# Reshaping a nanobody against glycerol dehydratase

The target was glycerol dehydratase from Eubacteriales, possibly a single domain of it.

Target sequence: MENQRKVSIMIYINENIKDLRKIEEVTYGIEEEGIPYTIVRSKEKLLVDLATLASMESKLDVGIGIDENFNAALYYAKLPEDYLLFKRELTYRLEDARTLGANAACMVKGVPFKMEGGSQ

Starting nanobody: QVQLQESGGGLVQAGGSLRLSCAASGRTDGVYAMAWFRQTPGKEREFVAAILWSSGRTLYADSVKGRLTISRGNAKNTVSLQMNVLKPDDTAVYYCAAFKERGDRVRIYWGQGTQVTVSS

Computed backbone of the complex, before any changes:
Amino acid sequence: MENQRKVSIMIYINENIKDLRKIEEVTYGIEEEGIPYTIVRSKEKLLVDLATLASMESKLDVGIGIDENFNAALYYAKLPEDYLLFKRELTYRLEDARTLGANAACMVKGVPFKMEGGSQ
Amino acid sequence: QVQLQESGGGLVQAGGSLRLSCAASGRTDGVYAMAWFRQTPGKEREFVAAILWSSGRTLYADSVKGRLTISRGNAKNTVSLQMNVLKPDDTAVYYCAAFKERGDRVRIYWGQGTQVTVSS
Repeated sequence: MENQRKVSIMIYINENIKDLRKIEEVTYGIEEEGIPYTIVRSKEKLLVDLATLASMESKLDVGIGIDENFNAALYYAKLPEDYLLFKRELTYRLEDARTLGANAACMVKGVPFKMEGGSQ
Repeated sequence: QVQLQESGGGLVQAGGSLRLSCAASGRTDGVYAMAWFRQTPGKEREFVAAILWSSGRTLYADSVKGRLTISRGNAKNTVSLQMNVLKPDDTAVYYCAAFKERGDRVRIYWGQGTQVTVSS
């Protein structure tokens, strides 16, 4: 049972992740936009579970989930009709991790995304 | 699509208890989480509690911890919200929500809501 929501972007990573370089790049993307973040290691394996937990624990309503294969999802829990879940594979380029972090912060600030290459 | 039916709302004295129930029907494949939200007039819906279907993991808003409990119901695709030690501030329309993964997006389906009124 979770005790307290945080005034930060929440980043839930699967506990089996060993290589933190991509996680660090996500955090650098967030830091560039001046938004606080918190990293949580989690037993959850499913990407949507990680991202949903992250978003629901965030007082900023923005969460990032990263599974053990470095698939990542950015979730914005703004109600009532729409929410966005952007999935991104972080396996090849550190820049993709950096952009994901920056986009999470942009969601908090209500400004346009820094999209590269489109995800759709 | 997913249809949600809430039940169990009503009028109760402060300090009392209610149990809300919600059943999901229709195209429920891909539903991975269910939740309760509430709304008072003039305010945005606020998160109350969620349960992840696969793991059973629960998450609560700070304002309801220790008083409200979300659980799976006995029937398939059913969740309950046990509400104890109710306060006038808990007065709201309570909405059941189902979170369904569809490609790169999560879609939230909403019930019509059930009124909970706590008299002082």

All structures and effects on binding described here were computed, and none was measured. Numbering runs sequentially along each chain, without an antibody scheme.

The starting binder sat against a target helix. Its Tyr32 (CDR1) covered target Val48 and Thr52, its Leu52 (CDR2) met Asp49 and Leu53, and its Phe47, Leu59 and Phe99 gathered around Met56. Binder Ser55 and Arg57 engaged Glu44 in a nearby target loop. In CDR3, binder Glu101 paired with target Lys87, while Val106 rested against target Tyr75, Tyr83 and Leu85. All changes below were made in the binder.

## 1. p.Ser54Pro

For binding the target, p.Ser54Pro was predicted to be strongly detrimental. Ser54 in CDR2 had only grazed target Leu46 and Asp49, yet the mutant could not be placed reliably. Proline restricts the backbone and removes an amide hydrogen, so it may have distorted the loop. The starting design remained the running best.

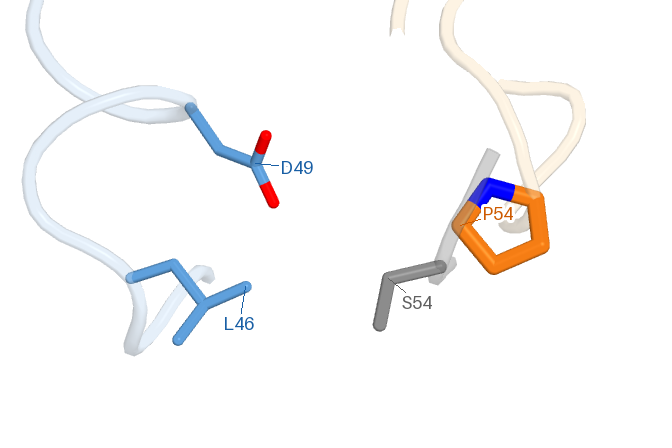
The p.Ser54Pro change beside target Leu46 and Asp49, with the old side chain gray, the new one orange and target residues blue. These views use one predicted model apiece and draw its polar contacts as dashes; only those that persist from model to model count as bonds in the text.

## 2. p.Glu101Leu

Given p.Glu101Leu, the mutant was expected to surpass the running best in binding the target. Glu101 in CDR3 had leaned on target Val48 and formed a salt bridge with Lys87. Leucine kept only the Val48 contact. Binder Gly103 also lost its backbone hydrogen bond to target Lys87, and binder Phe37 and Trp110 left target Leu79.

These losses did not explain the gain, though a nonpolar side chain may have suited Val48 better than a carboxylate, which is costly to strip of water. The change was carried forward.

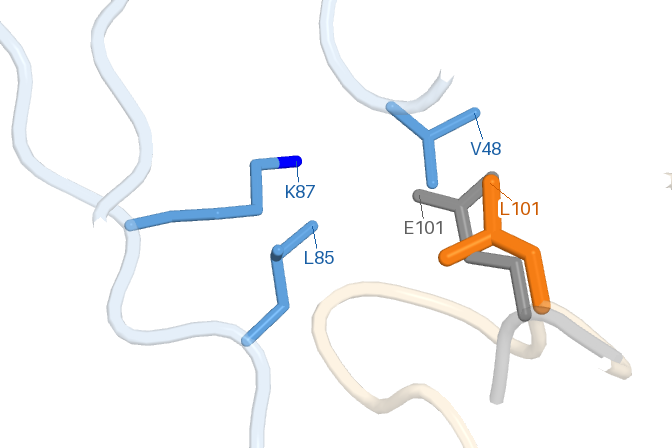
The p.Glu101Leu change with target Val48, Leu85 and Lys87.

## 3. p.Leu52Tyr

The change was p.Leu52Tyr, and the predicted hold on the target was much looser. Leu52 in CDR2 had fitted against Asp49 and Leu53 of the target helix, whereas tyrosine left no dependable binding arrangement. The rigid ring was probably too bulky for that space. Leucine stayed.

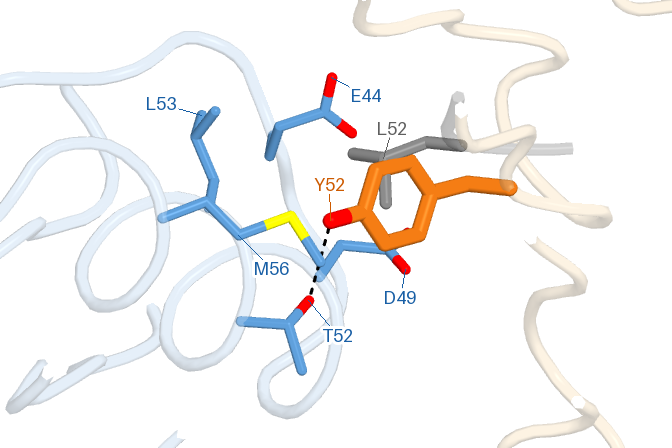
The p.Leu52Tyr change with target Glu44, Asp49, Thr52, Leu53 and Met56.

## 4. p.Leu59Ser

The p.Leu59Ser mutant and the running best were modelled to bind about equally. This CDR2 position traded packing against target Met56 for a hydrogen bond to target Glu57. Binder Leu52 shifted from target Leu53 to target Glu44, binder Asp62 met target Gln4, and the binder's own Glu44 gained a salt bridge to target Lys78. The gains and losses apparently balanced, and the change was not kept.

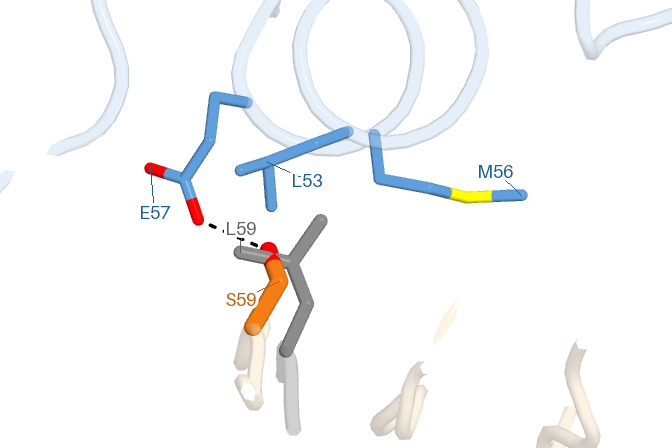
The p.Leu59Ser change with target Leu53, Met56 and Glu57.

## 5. p.Val106Ile

As far as predicted binding went, p.Val106Ile was neutral. Val106 in CDR3 had contacted target Tyr75, Tyr83 and Leu85. Isoleucine kept Tyr75 and Leu85, reached target Val48, and met Tyr83 through a hydrogen bond between backbones. Binder Asp104 gained a similar bond with target Leu85. The site seemed to accept an extra carbon without clear benefit, and the running best was unchanged.

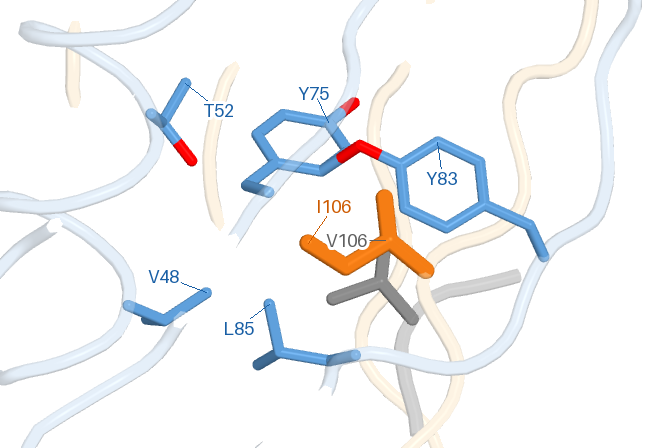
The p.Val106Ile change with target Val48, Tyr75, Tyr83 and Leu85.

## 6. p.Tyr32His + p.Leu101Tyr

With p.Tyr32His + p.Leu101Tyr, binding was expected to fall far short of the running best. Both original residues had touched target Val48, and Tyr32 had also packed against and hydrogen-bonded to target Thr52. No trustworthy complex emerged for the mutant. A smaller, more polar ring in CDR1 and a bulkier side chain in CDR3 could each have disturbed the cover over Val48, but their effects could not be separated. Neither was kept.

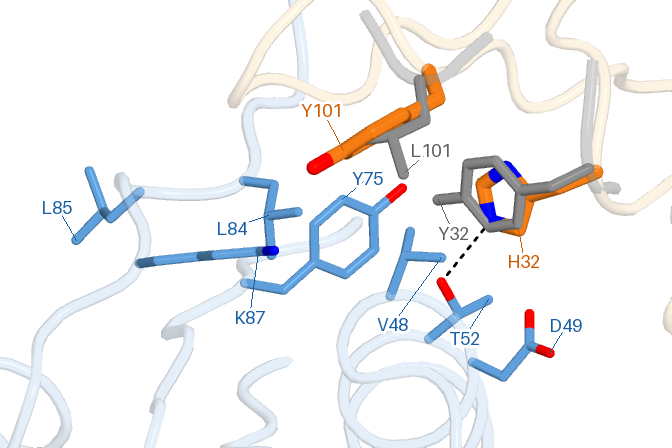
The p.Tyr32His + p.Leu101Tyr changes with target residues including Val48, Thr52, Tyr75 and Lys87.

## 7. p.Arg57Ser

The change was p.Arg57Ser, and its computed effect was a tighter hold. Arg57 in CDR2 had formed a salt bridge with target Glu44 and lain against target Leu53. Serine instead hydrogen-bonded to that glutamate. Elsewhere, binder Glu44 paired with target Lys78, and the backbones of binder Asp104 and target Leu85 hydrogen-bonded.

Each of those distant contacts had already appeared in a neutral mutant, so neither was a convincing explanation alone. Serine may have engaged the target carboxylate at less cost than immobilizing a long arginine. This mutant became the running best.

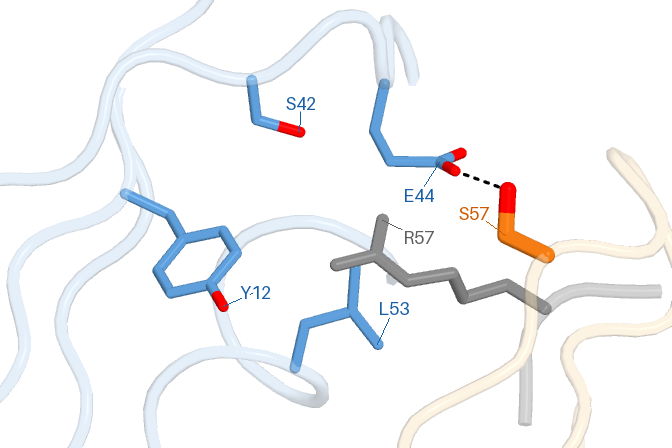
The p.Arg57Ser change with target Tyr12, Ser42, Glu44 and Leu53.

## 8. p.Ser54Arg + p.Val106Ile

Against the running best, the p.Ser54Arg + p.Val106Ile mutant was predicted to bind more tightly. Arg54 settled against target Leu46, which serine had only brushed. Ile106 retained valine's contact with target Tyr75 and backbone bond with Tyr83, while exchanging target Leu85 for Val48.

Since p.Val106Ile alone had been neutral, arginine's long aliphatic stem was a plausible source of the gain. That earlier mutant still had Arg57, however, so a contribution from isoleucine remained possible. Both changes were carried forward.

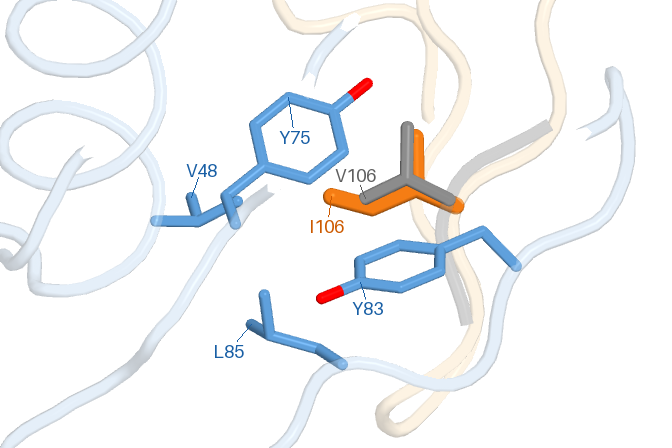
The p.Val106Ile change with target Val48, Tyr75, Tyr83 and Leu85.

## 9. p.Ser57Leu + p.Ile106Tyr

For modelled binding, p.Ser57Leu + p.Ile106Tyr was highly detrimental. Ser57 had hydrogen-bonded to target Glu44, and Ile106 had nestled against target Val48 and Tyr75. The mutant's position on the target was too uncertain to assign contacts. Leucine's side chain cannot hydrogen-bond, and tyrosine may have crowded the CDR3 site, so either could have been responsible. Both were dropped.

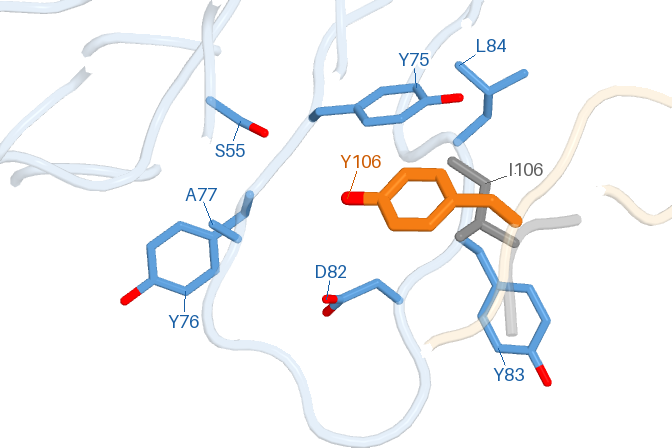
The p.Ile106Tyr change with target residues including Tyr75, Asp82, Tyr83 and Leu84.

## 10. p.Ser55Asn + p.Ile108Asn

Given p.Ser55Asn + p.Ile108Asn, the mutant was expected to bind less well than the running best. Asn55 in CDR2 preserved the hydrogen bond to target Glu44. In CDR3, Asn108 replaced a backbone pairing with target Glu81 by hydrogen bonds to target Tyr75 and the backbone of Ala77 and Leu79. Binder Leu59 also lost target Met56. The new bonds may not have repaid these losses, though neither change was tested alone. The pair was set aside.

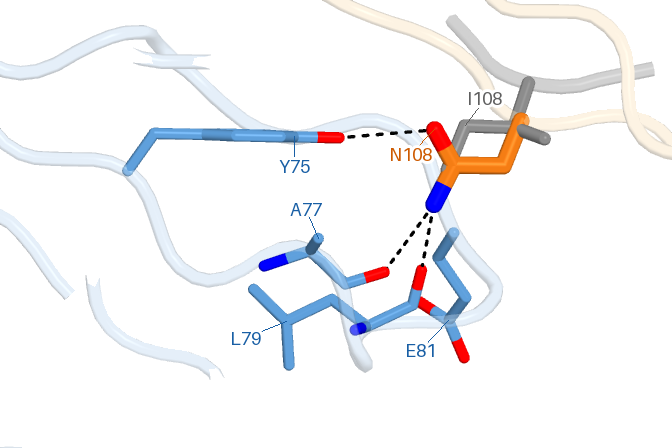
The p.Ile108Asn change with target Tyr75, Ala77, Leu79 and Glu81.

## 11. p.Leu59Gly

The change was p.Leu59Gly, and the predicted hold loosened. In the running best, Leu59 spanned target Leu53, Met56 and Glu57, whereas glycine scarcely reached Leu53 and Glu57. Unlike the serine tolerated earlier, glycine offered no side-chain hydrogen bond in return for lost packing, which may explain the difference. Leucine was retained.

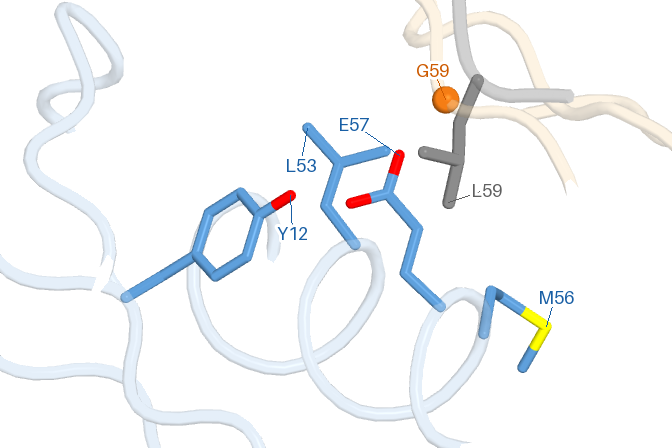
The p.Leu59Gly change with target Tyr12, Leu53, Met56 and Glu57.

## 12. p.Tyr32Trp

Compared with the running best, the p.Tyr32Trp mutant was computed to bind far more weakly. Tyr32 had combined packing against target Val48 and Thr52 with a hydrogen bond to Thr52. Tryptophan gave no credible docked structure. Its larger ring system, which lacks the hydroxyl, probably could not reproduce that fit. The change was rejected.

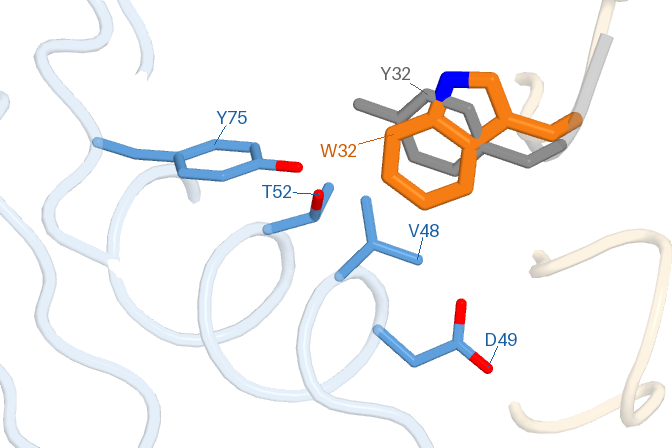
The p.Tyr32Trp change with target Val48, Asp49, Thr52 and Tyr75.

## 13. p.Ser55Tyr

As far as binding the target went, p.Ser55Tyr was predicted to be detrimental. Serine's hydrogen bond to target Glu44 gave way to ring packing against target Glu44 and Lys45, and binder Phe99 lost contact with target Tyr75. This charged loop seemed better served by a small hydrogen-bond donor than by an aromatic surface. Serine stayed.

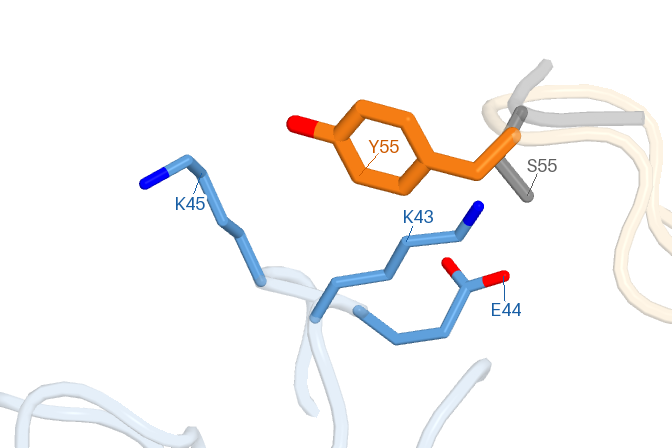
The p.Ser55Tyr change with target Lys43, Glu44 and Lys45.

## 14. p.Tyr32Phe + p.Arg105Thr

With p.Tyr32Phe + p.Arg105Thr, the mutant was expected to fall short of the running best in binding. Phe32 still covered target Val48 and Thr52 but lacked the hydrogen bond. In CDR3, Thr105 gave up arginine's salt bridge to target Asp82 and its packing against Leu84.

Binder Phe37 and Trp110 regained target Leu79, while binder Glu44 and Phe99 lost target Lys78 and Tyr75, respectively. Each change removed a polar interaction, so either could have mattered. Neither was kept.

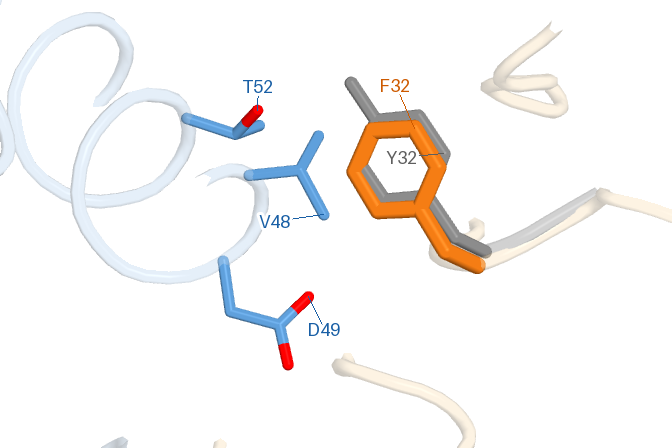
The p.Tyr32Phe change with target Val48, Asp49 and Thr52.

## 15. p.Ile106Trp

The change was p.Ile106Trp, and the modelled hold became much looser. Tryptophan kept contact with target Val48 and Tyr75 and added packing against Tyr83 and Leu85, but the backbone hydrogen bond with Tyr83 disappeared. Its bulk may have pushed CDR3 out of line with the target strand, at a site where valine and isoleucine had both fitted. Isoleucine was retained.

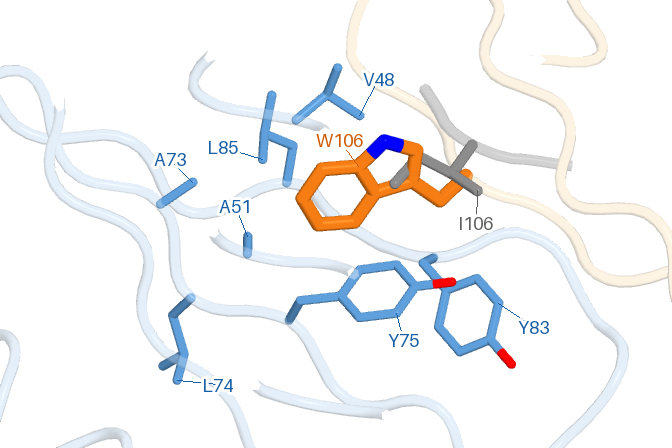
The p.Ile106Trp change with target residues including Val48, Tyr75, Tyr83 and Leu85.

## 16. p.Leu52Trp

Set against the running best, the p.Leu52Trp mutant was predicted to bind far more weakly. Leu52 had contacted target Glu44, Asp49 and Leu53. Tryptophan kept the latter two, left Glu44 and spread onto target Thr52 and Met56, while binder Phe99 lost target Tyr75. Together with the tyrosine result, this suggested that a large ring here upset the binder's seating on the helix. The change was not kept.

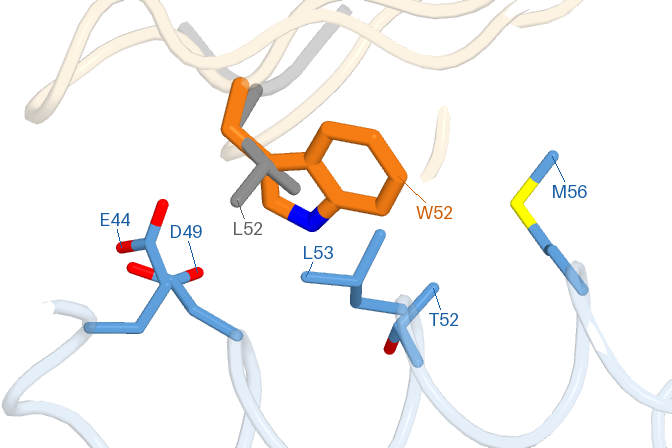
The p.Leu52Trp change with target Glu44, Asp49, Thr52, Leu53 and Met56.

## The resulting design

The overall best was mutant 8, carrying p.Ser54Arg + p.Arg57Ser + p.Glu101Leu + p.Val106Ile. It was predicted to bind far better than the starting design, with moderate confidence in the modelled interface.

Final sequence: QVQLQESGGGLVQAGGSLRLSCAASGRTDGVYAMAWFRQTPGKEREFVAAILWRSGSTLYADSVKGRLTISRGNAKNTVSLQMNVLKPDDTAVYYCAAFKLRGDRIRIYWGQGTQVTVSS

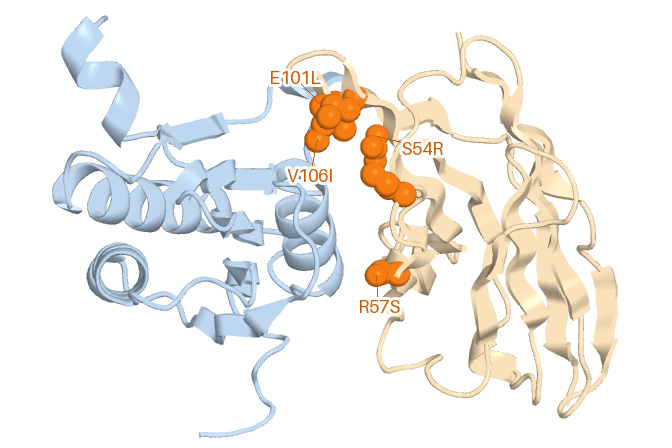
The whole final complex, with the target pale blue, the binder pale orange and side chains that differ from the start as orange spheres.

## What this target wants from a binder

Along the target helix, the predictions favored moderately sized nonpolar side chains: binder Leu52 against target Asp49 and Leu53, and binder Leu101 and Ile106 around target Val48. Valine also served at 106. Binder position 59 accepted leucine for packing or serine for hydrogen bonding. Binder position 32 did best as tyrosine, with its hydrogen bond to target Thr52, although histidine and phenylalanine were tried only alongside other changes.

At the edges, the predictions favored serines at binder 55 and 57 facing target Glu44, and probably Arg54 against target Leu46. The best design also paired the backbones of binder Asp104, Ile106 and Ile108 with target Leu85, Tyr83 and Glu81, beside a salt bridge from binder Arg105 to target Asp82.

The predictions argued against proline at binder position 54, glycine at 59, tyrosine at 52 or 55, and tryptophan at 32, 52 or 106. Larger rings sometimes touched more of the target, yet were still expected to weaken binding.